Designing a minibinder for a pyridoxamine 5'-phosphate oxidase family protein

Our target is a pyridoxamine 5'-phosphate oxidase family protein from the Terrabacteria group.

Here is its sequence: MNPIASDALATGSPSPAVTFFLGTIGPDGAPHAAGVGGLWQDGNLYFTSNAAMRKARDLAGNPACTFSVRLADIDLVLEGEATRVTETATLEQLAGRFREGGWPAQVEGDAFTAPFSAPSAGPPPWQVYRFVPRVVSGVATAEPYGATRWTF

And here is the starting minibinder: GVTAKDVINILKRVLKGKVDFVKDGNDLYNFYMNNIDEASEEDKEELIELIKKALDKVEKSDDPETKKYRYAFMKQLYFILRRLQQ

Here is the predicted structure of the unmutated complex.
Amino acid sequence: MNPIASDALATGSPSPAVTFFLGTIGPDGAPHAAGVGGLWQDGNLYFTSNAAMRKARDLAGNPACTFSVRLADIDLVLEGEATRVTETATLEQLAGRFREGGWPAQVEGDAFTAPFSAPSAGPPPWQVYRFVPRVVSGVATAEPYGATRWTF
Amino acid sequence: GVTAKDVINILKRVLKGKVDFVKDGNDLYNFYMNNIDEASEEDKEELIELIKKALDKVEKSDDPETKKYRYAFMKQLYFILRRLQQ
């Protein structure tokens, strides 16, 4: 991952002011977009959703997706795949990272819970997804300006 | 349902440091999901002003309970704020 894009993602995630717009593919090929909060860790973006939400249903049928995000000095578009994280040790590590950021996630079964619902993720329980980027495109919105594309 | 006036009262308590992050957070969620389109223009203007102040206060707080819920509570406030500013 390009260091500039990676640093921007790490700084902008987790941040309550930043929304990642997830693009998914429905069963009829129709696109869907939804805003989610995200956690960037070790080259992957992690996010959550109640299983009944459109984004979760779409990903269950087709893991291909996109993210678009406006960060402080760069706009990014990411293309790749998102799949569920169900391994308990990984879920506990991620829940700890979310708690450090001020989201009091607890592992329950193969999902997250908390004593509240979230506007983008819906009511608990929440499935946890790992997005693995394959292509990242960036457009700088502060000096130095430019557009760049990275493939992995 | 949770009305705009209910949320105004929540936000005033947040500004006084008297917030119940779980209960008030759930009320913010319910307002956003079910009642936000019912808000009067006057109430929307007051909400926008109070949300901005509440975000600043919650972001800067050193209170341990606030830190535990900071991201979650601020995220609710940002979703409401952006919907009102559309």
């Amino acid at each position: 991952m390009n260091p500039i894009a990676s640093d921007a993602l790490a700084t902008g995630s987790p941040s309550p002011a930043v929304t990642f717009f997830l693009g998914t593919i429905g069963p009829d090929g129709a696109p869907h977009a939804a805003g989610v909060g995200g956690l960037w860790q070790d080259g992957n973006l992690y996010f959550t959703s109640n299983a009944a939400m459109r984004k979760a249903r779409d990903l269950a049928g087709n893991p291909a997706c996109t993210f678009s995000v406006r960060l402080a000095d760069i706009d990014l578009v990411l293309e790749g795949e998102a799949t569920r994280v169900t391994e308990t040790a990984t879920l506990e590590q991620l829940a700890g990272r979310f708690r450090e950021g001020g989201w009091p996630a607890q592992v329950e079964g193969d999902a997250f819970t908390a004593p509240f619902s979230a506007p983008s993720a819906g009511p608990p329980p929440w499935q946890v997804y790992r997005f693995v980027p394959r292509v990242v495109s960036g457009v700088a919105t502060a000096e130095p300006y430019g557009a760049t594309r990275w493939t992995f | 349902g949770v009305t705009a006036k209910d949320v105004i009262n929540i936000l005033k308590r947040v500004l006084k440091g008297k917030v119940d992050f779980v209960k008030d957070g759930n009320d913010l969620y319910n307002f956003y999901m079910n009642n936000i389109d019912e808000a009067s223009e006057e109430d929307k203007e007051e909400l926008i002003e109070l949300i901005k102040k509440a975000l600043d206060k919650v972001e800067k707080s050193d209170d341990p309970e606030t830190k535990k819920y900071r991201y979650a509570f601020m995220k609710q406030l940002y979703f409401i704020l952006r919907r009102l500013q559309q």

All the structures and shifts in binding that follow come from computation, not from experiment.

1. We begin with Lys75Ile, in helix 4 of the binder. The lysine lies against the target's Pro16 and hydrogen-bonds to the backbone of Pro16 and Val18. With isoleucine, predicted affinity decreases sharply. The variant cannot be placed reliably on the target, so we have no new contacts to inspect. Presumably the backbone carbonyls here need a hydrogen-bond donor, which a hydrocarbon side chain cannot supply. The starting design remains the running best.

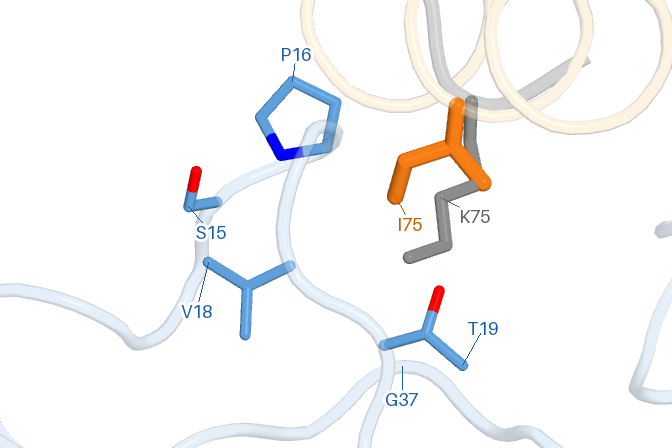
Lys75Ile is overlaid on the earlier design's pose, with the old side chain in gray, the new one in orange, and target residues Ser15, Pro16, Val18, Thr19 and Gly37 in blue. The close-ups each come from a single predicted structure, whose polar contacts are dashed; only those that persist from model to model count as bonds in the text.

2. In helix 2 we try Gly25Leu. Glycine has no side chain and makes no lasting contact with the target here. This variant is expected to be a much stronger binder, and it becomes the running best. The leucine rests against Phe116 in a target loop, and covering that aromatic ring with a nonpolar group is the likely source of the gain. The binder's Gln76 loses its hydrogen bond to the backbone of target Ser117, apparently an affordable price.

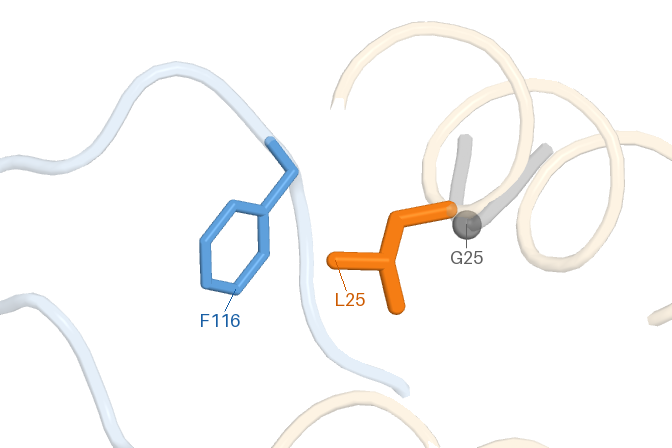
Gly25Leu is shown beside the target's Phe116.

3. With Leu25 carried forward, we turn to Met74Lys in helix 4, where the methionine touches the target's Pro16. Predicted affinity decreases, so methionine stays. The lysine still reaches Pro16, which suggests that the difference lies in the quality of the contact: a proline ring probably suits an uncharged, greasy neighbor better than one with a charged tip.

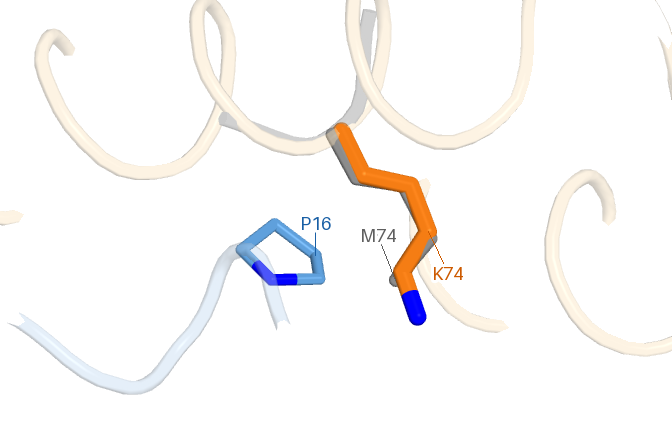
Met74Lys appears with Pro16 of the target.

4. The next mutation is Arg70Leu, also in helix 4. In the running best, the arginine's backbone hydrogen-bonds to the backbone of target Gly102. The result is a large decrease in predicted affinity, and we keep arginine. Leucine only grazes Gly102. Since it has the same backbone groups, the effect is probably indirect, perhaps a small shift in how the helix sits.

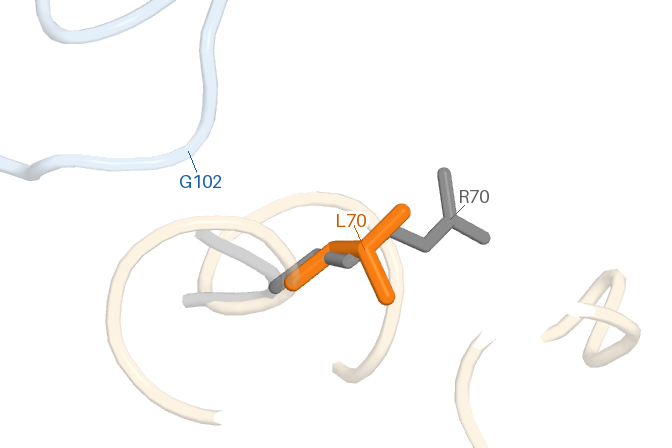
Arg70Leu is drawn next to the target's Gly102.

5. Tyr71Phe removes a hydroxyl from helix 4. The tyrosine touches target Pro14, Ser15, Pro16, Gly102 and Trp103, and shares a backbone hydrogen bond with Gly102. We get what is expected to be a far weaker binder, and set it aside. Phenylalanine meets target Ser13, Ser15 and Pro16, but lets go of Pro14, Gly102 and Trp103. Meanwhile the binder's Tyr29 shifts from target Ala118 and Pro119 to Gly122. The hydroxyl may help seat the ring between these stretches of the target.

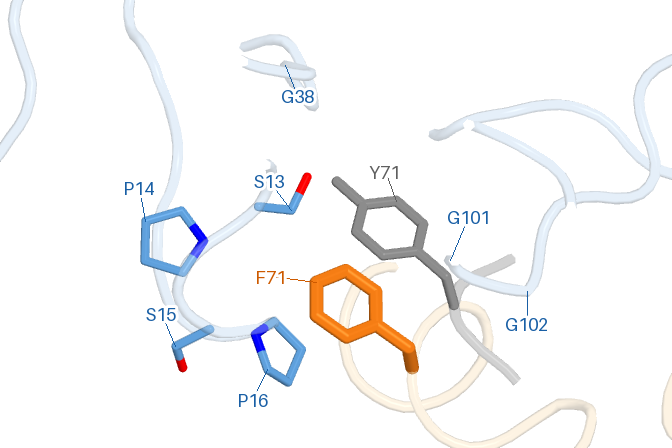
Tyr71Phe is shown among target residues Ser13 to Pro16, Gly38, Gly101 and Gly102.

6. Now we make the same exchange in helix 2, Tyr32Phe, where the tyrosine leans on the target's Pro119. Predicted affinity is essentially unchanged, and the running best keeps its tyrosine. Phenylalanine preserves the Pro119 contact. Aromatic rings are good partners for proline, so at this position the ring seems to do the work, with little help from the hydroxyl.

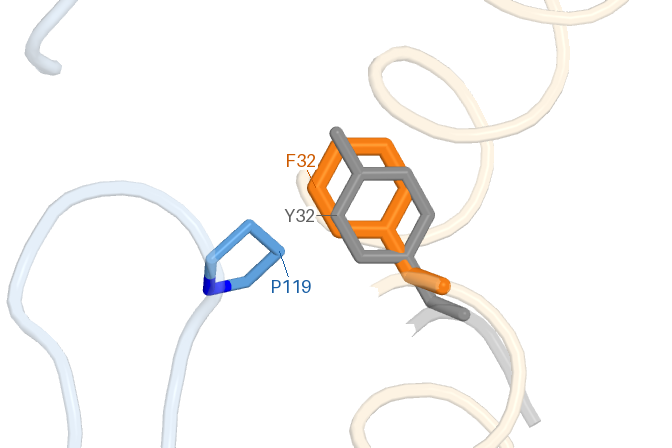
Tyr32Phe appears beside Pro119 of the target.

7. Leu25Val shortens the helix 2 side chain that meets target Phe116. Predicted affinity decreases steeply, so we retain leucine. Valine still touches Phe116, but the binder's Tyr32 leaves target Pro119 and its Lys68 leaves target Pro104. A hydrogen bond to the backbone of target Ser117 also passes from binder Asn26 back to Gln76. Being nonpolar is apparently not enough: leucine's extra reach may let it meet the ring while the other contacts stay in place.

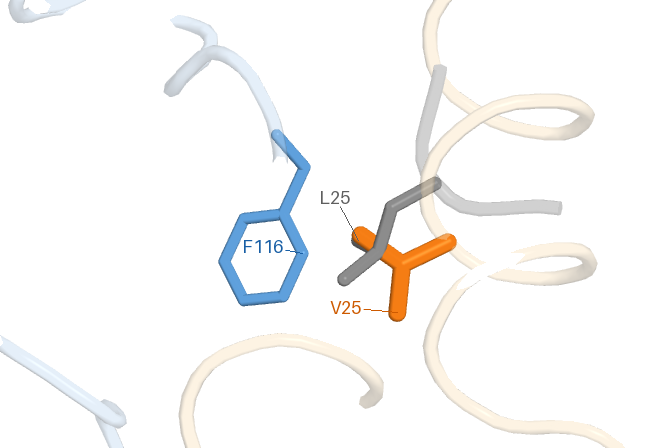
Leu25Val is drawn with the target's Phe116.

8. This step is Ala72Arg, in helix 4. The alanine nestles against target Trp103 and Phe116, with a backbone hydrogen bond to Gly102. The variant is expected to be a much weaker binder and is dropped. Arginine touches those same residues, but exchanges the Gly102 bond for one to the backbone of target Gly101. Binder Asn26 also loses target Ser117, and binder Lys68 loses target Pro104. A long, charged side chain probably crowds this aromatic niche.

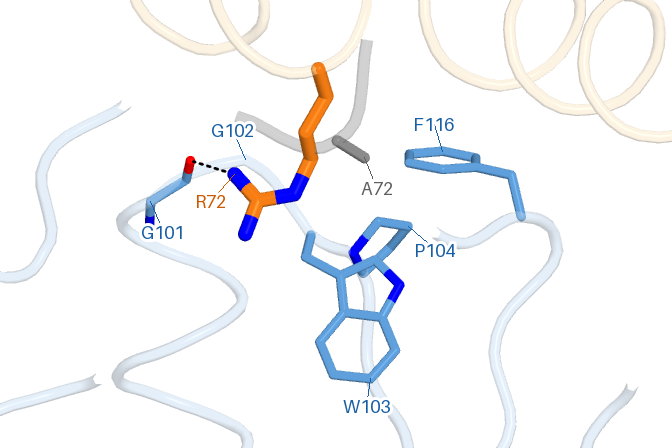
Ala72Arg is shown with target residues Gly101, Gly102, Trp103, Pro104 and Phe116.

9. Consider Tyr69Leu, at a helix 4 position whose ring spans the target's Pro104 and Phe116. Here predicted affinity decreases greatly, and tyrosine stays. Leucine keeps both partners, and the only contact lost is between binder Lys68 and target Pro104. That hardly explains so large an effect, though a broad, flat ring may cover this surface more fully.

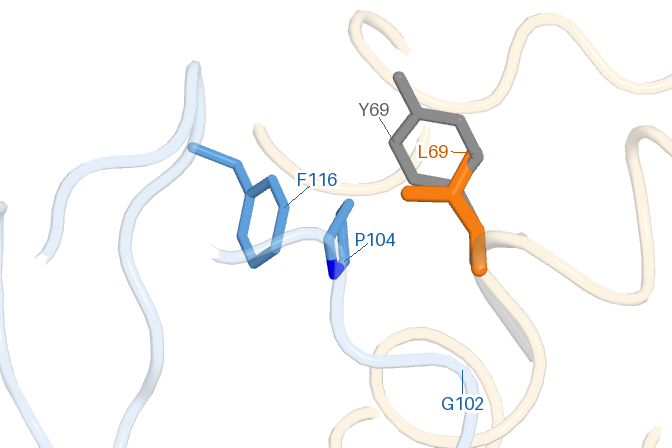
Tyr69Leu appears with the target's Gly102, Pro104 and Phe116.

10. Lys75Ala trims to a methyl group the side chain that touches target Pro16 and bonds to the backbone of Pro16 and Val18. A far weaker binder is predicted, leaving the running best as it is. No dependable bound arrangement emerges. Alanine is unlikely to clash, so the trouble it shares with isoleucine is more plausibly the missing amino group and its reach.

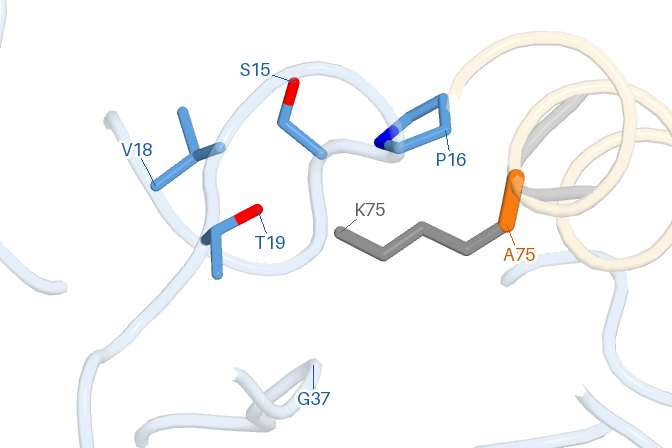
Lys75Ala is superimposed on the earlier design's pose, near target Ser15, Pro16, Val18, Thr19 and Gly37.

11. We move along helix 4 to Lys68Ile, where the lysine lies alongside target Pro104. Predicted affinity decreases substantially, and the mutation is not kept. Isoleucine misses Pro104 and merely brushes target Gly102. Binder Tyr29 swaps target Ala118 and Pro119 for Gly122, and binder Asn26 loses its bond to target Ser117, although binder Tyr71 gains one to the backbone of target Pro14. Lysine's long, flexible chain may reach a proline that a short, branched one cannot.

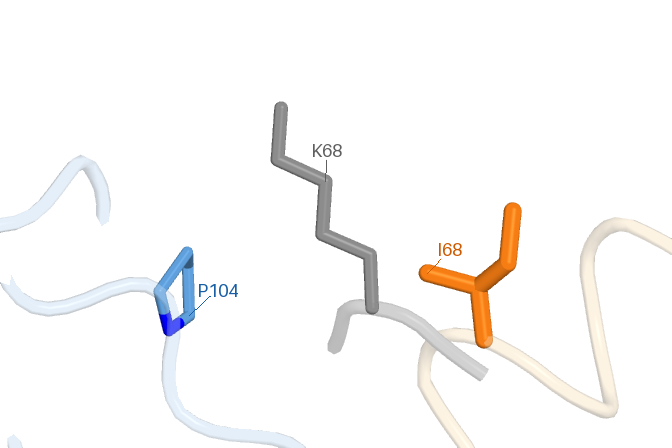
Lys68Ile is drawn beside Pro104 of the target.

12. Near the end of helix 4 we try Arg82Leu. The arginine donates a hydrogen bond to the backbone of target Ala17. Predicted affinity stays about level, and we continue with arginine. Leucine makes no persistent contact with the target, so that bond seems to contribute little, perhaps because water readily replaces it at the edge of the interface.

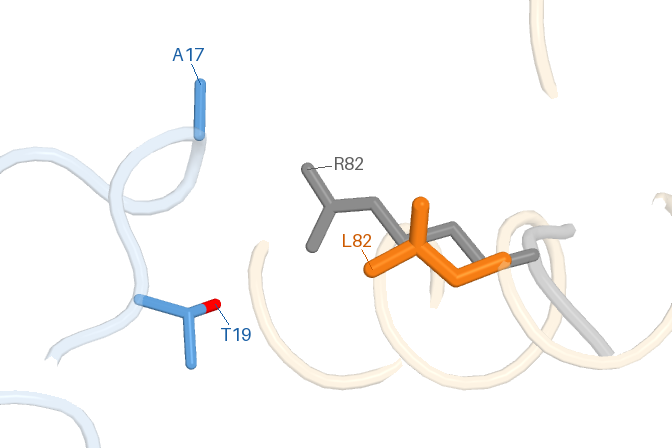
Arg82Leu is shown with the target's Ala17 and Thr19.

13. Tyr71Lys puts a flexible, charged chain in place of the ring that touches target Pro14 to Pro16, Gly102 and Trp103. This is expected to be a much weaker binder, so tyrosine remains. Lysine touches only target Pro16 and Gly101, and the backbone bond to Gly102 is gone. Binder Asn26, Tyr29 and Lys68 lose target Ser117, Ala118 and Pro104, respectively, while Tyr29 picks up target Gly122. Taken with phenylalanine, this suggests that the site favors a ring and a hydroxyl together.

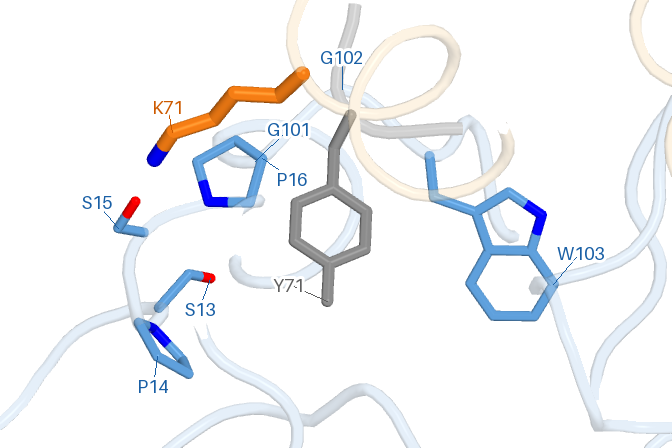
Tyr71Lys appears among target residues Ser13 to Pro16 and Gly101 to Trp103.

14. With Ala72Met, we offer a longer nonpolar side chain where alanine meets target Trp103 and Phe116 and bonds, backbone to backbone, with Gly102. Predicted affinity decreases markedly, and we keep alanine. Methionine touches all of these and target Ala118 too, yet the Gly102 bond disappears, as do the links from binder Asn26 to target Ser117 and binder Lys68 to target Pro104. Arginine causes the same losses, so bulk is the likely common problem.

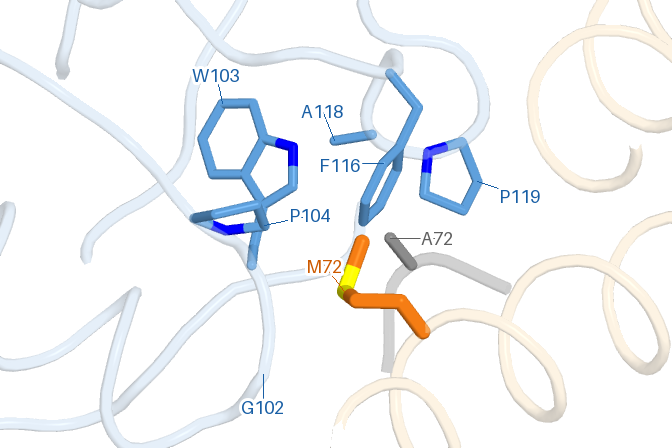
Ala72Met is drawn with target Gly102, Trp103, Pro104, Phe116, Ala118 and Pro119.

15. Next comes Gln76Thr in helix 4. In the running best, the glutamine touches target Pro119 and no longer bonds to Ser117. Predicted affinity increases, making this the new running best. Threonine keeps the Pro119 contact, while binder Tyr29 adds target Gly122 and binder Phe79 adds target Gly35. Binder Tyr71 gives up target Pro14 and Ser15. The shorter side chain may let the neighboring aromatic rings settle closer to the target.

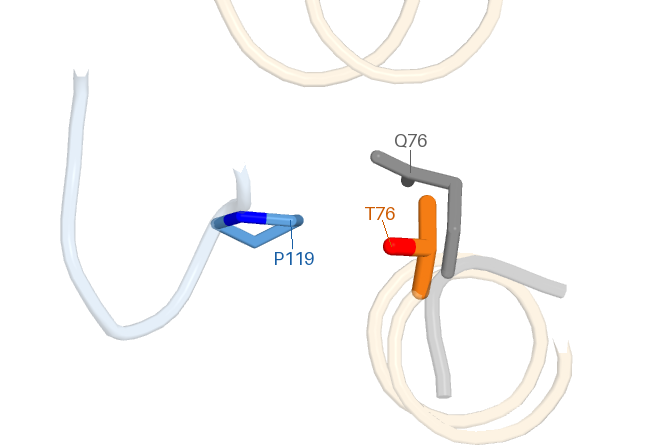
Gln76Thr is shown next to the target's Pro119.

16. On the design carrying Leu25 and Thr76, we try Lys75Leu. The lysine still touches target Pro16 and bonds to the backbone of Pro16 and Val18, and now hydrogen-bonds to Thr19 as well. The decrease in predicted affinity is large, so lysine stays. As with isoleucine and alanine, the binder finds no convincing position on the target. Nonpolar side chains of different shapes fare alike, which points to the lost polar interactions.

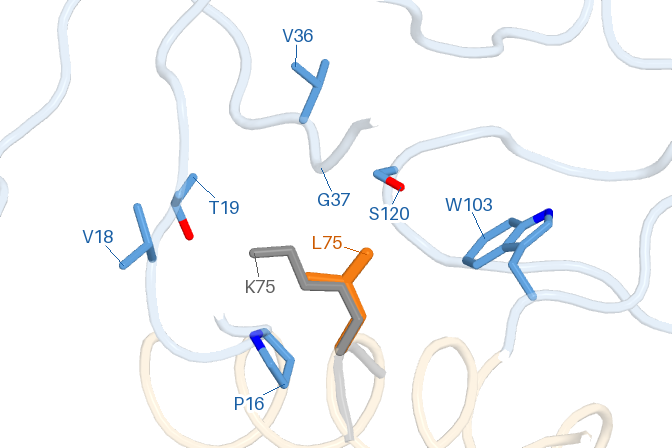
Lys75Leu is laid over the earlier design's pose, with target Pro16, Val18, Thr19, Val36, Gly37, Trp103 and Ser120.

17. Asn35Ser changes a helix 2 residue that has no sustained contact with the target. The variant is expected to bind about as well as the running best, which keeps asparagine. Serine does not engage the target either, and exchanging small polar residues away from the interface probably disturbs little.

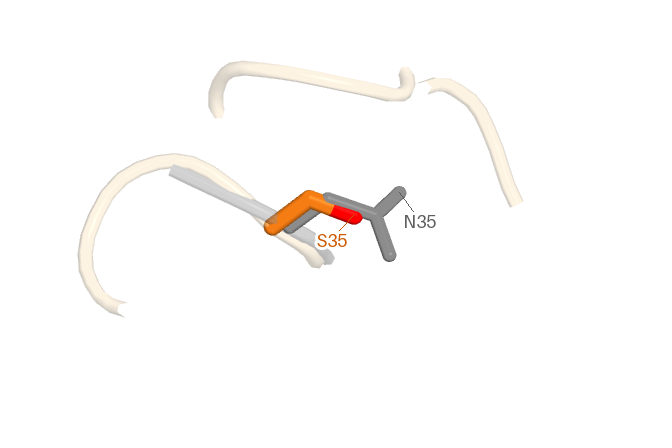
Asn35Ser is shown with no target residue near enough to draw.

The best design overall comes from step 15 and carries Gly25Leu and Gln76Thr. Its interface is modelled with confidence, and it is expected to be a much stronger binder than the starting design.

Here is its sequence: GVTAKDVINILKRVLKGKVDFVKDLNDLYNFYMNNIDEASEEDKEELIELIKKALDKVEKSDDPETKKYRYAFMKTLYFILRRLQQ

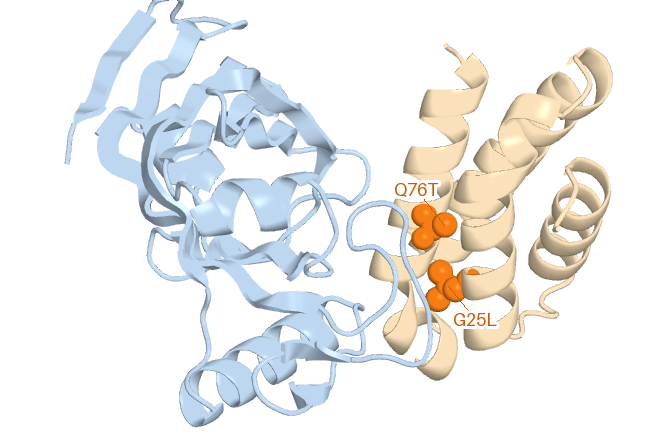
The whole final complex has the target in pale blue and the binder in pale orange, with the binder's Leu25 and Thr76 side chains as orange spheres.

So what does this target want? It mostly presents loops rich in proline and glycine, and the predictions favor a binder that covers their nonpolar surfaces while hydrogen-bonding to their backbone. On binder helix 4, that means lysine at 75 for target Pro16, Val18 and Thr19, and tyrosine at 71, which in the final design also bonds to the backbone of target Gly38. It means a small alanine at 72 against target Trp103 and Phe116, and a compact threonine at 76 beside target Pro119. The binder's Lys68, Tyr69, Arg70 and Met74 are each preferred to the one alternative tried.

On binder helix 2, the predictions favor leucine at 25 to reach target Phe116. Binder Asn26 and Tyr29 hold the same target loop, though neither is tested by mutation. There appears to be some freedom at binder positions 35 and 82, and either tyrosine or phenylalanine serves at 32. The binder changes to avoid, according to the predictions, are a nonpolar residue at 75, bulk at 72, a shorter side chain at 25, lysine at 74, aliphatic replacements at 68 to 70, and loss of the ring or hydroxyl at 71.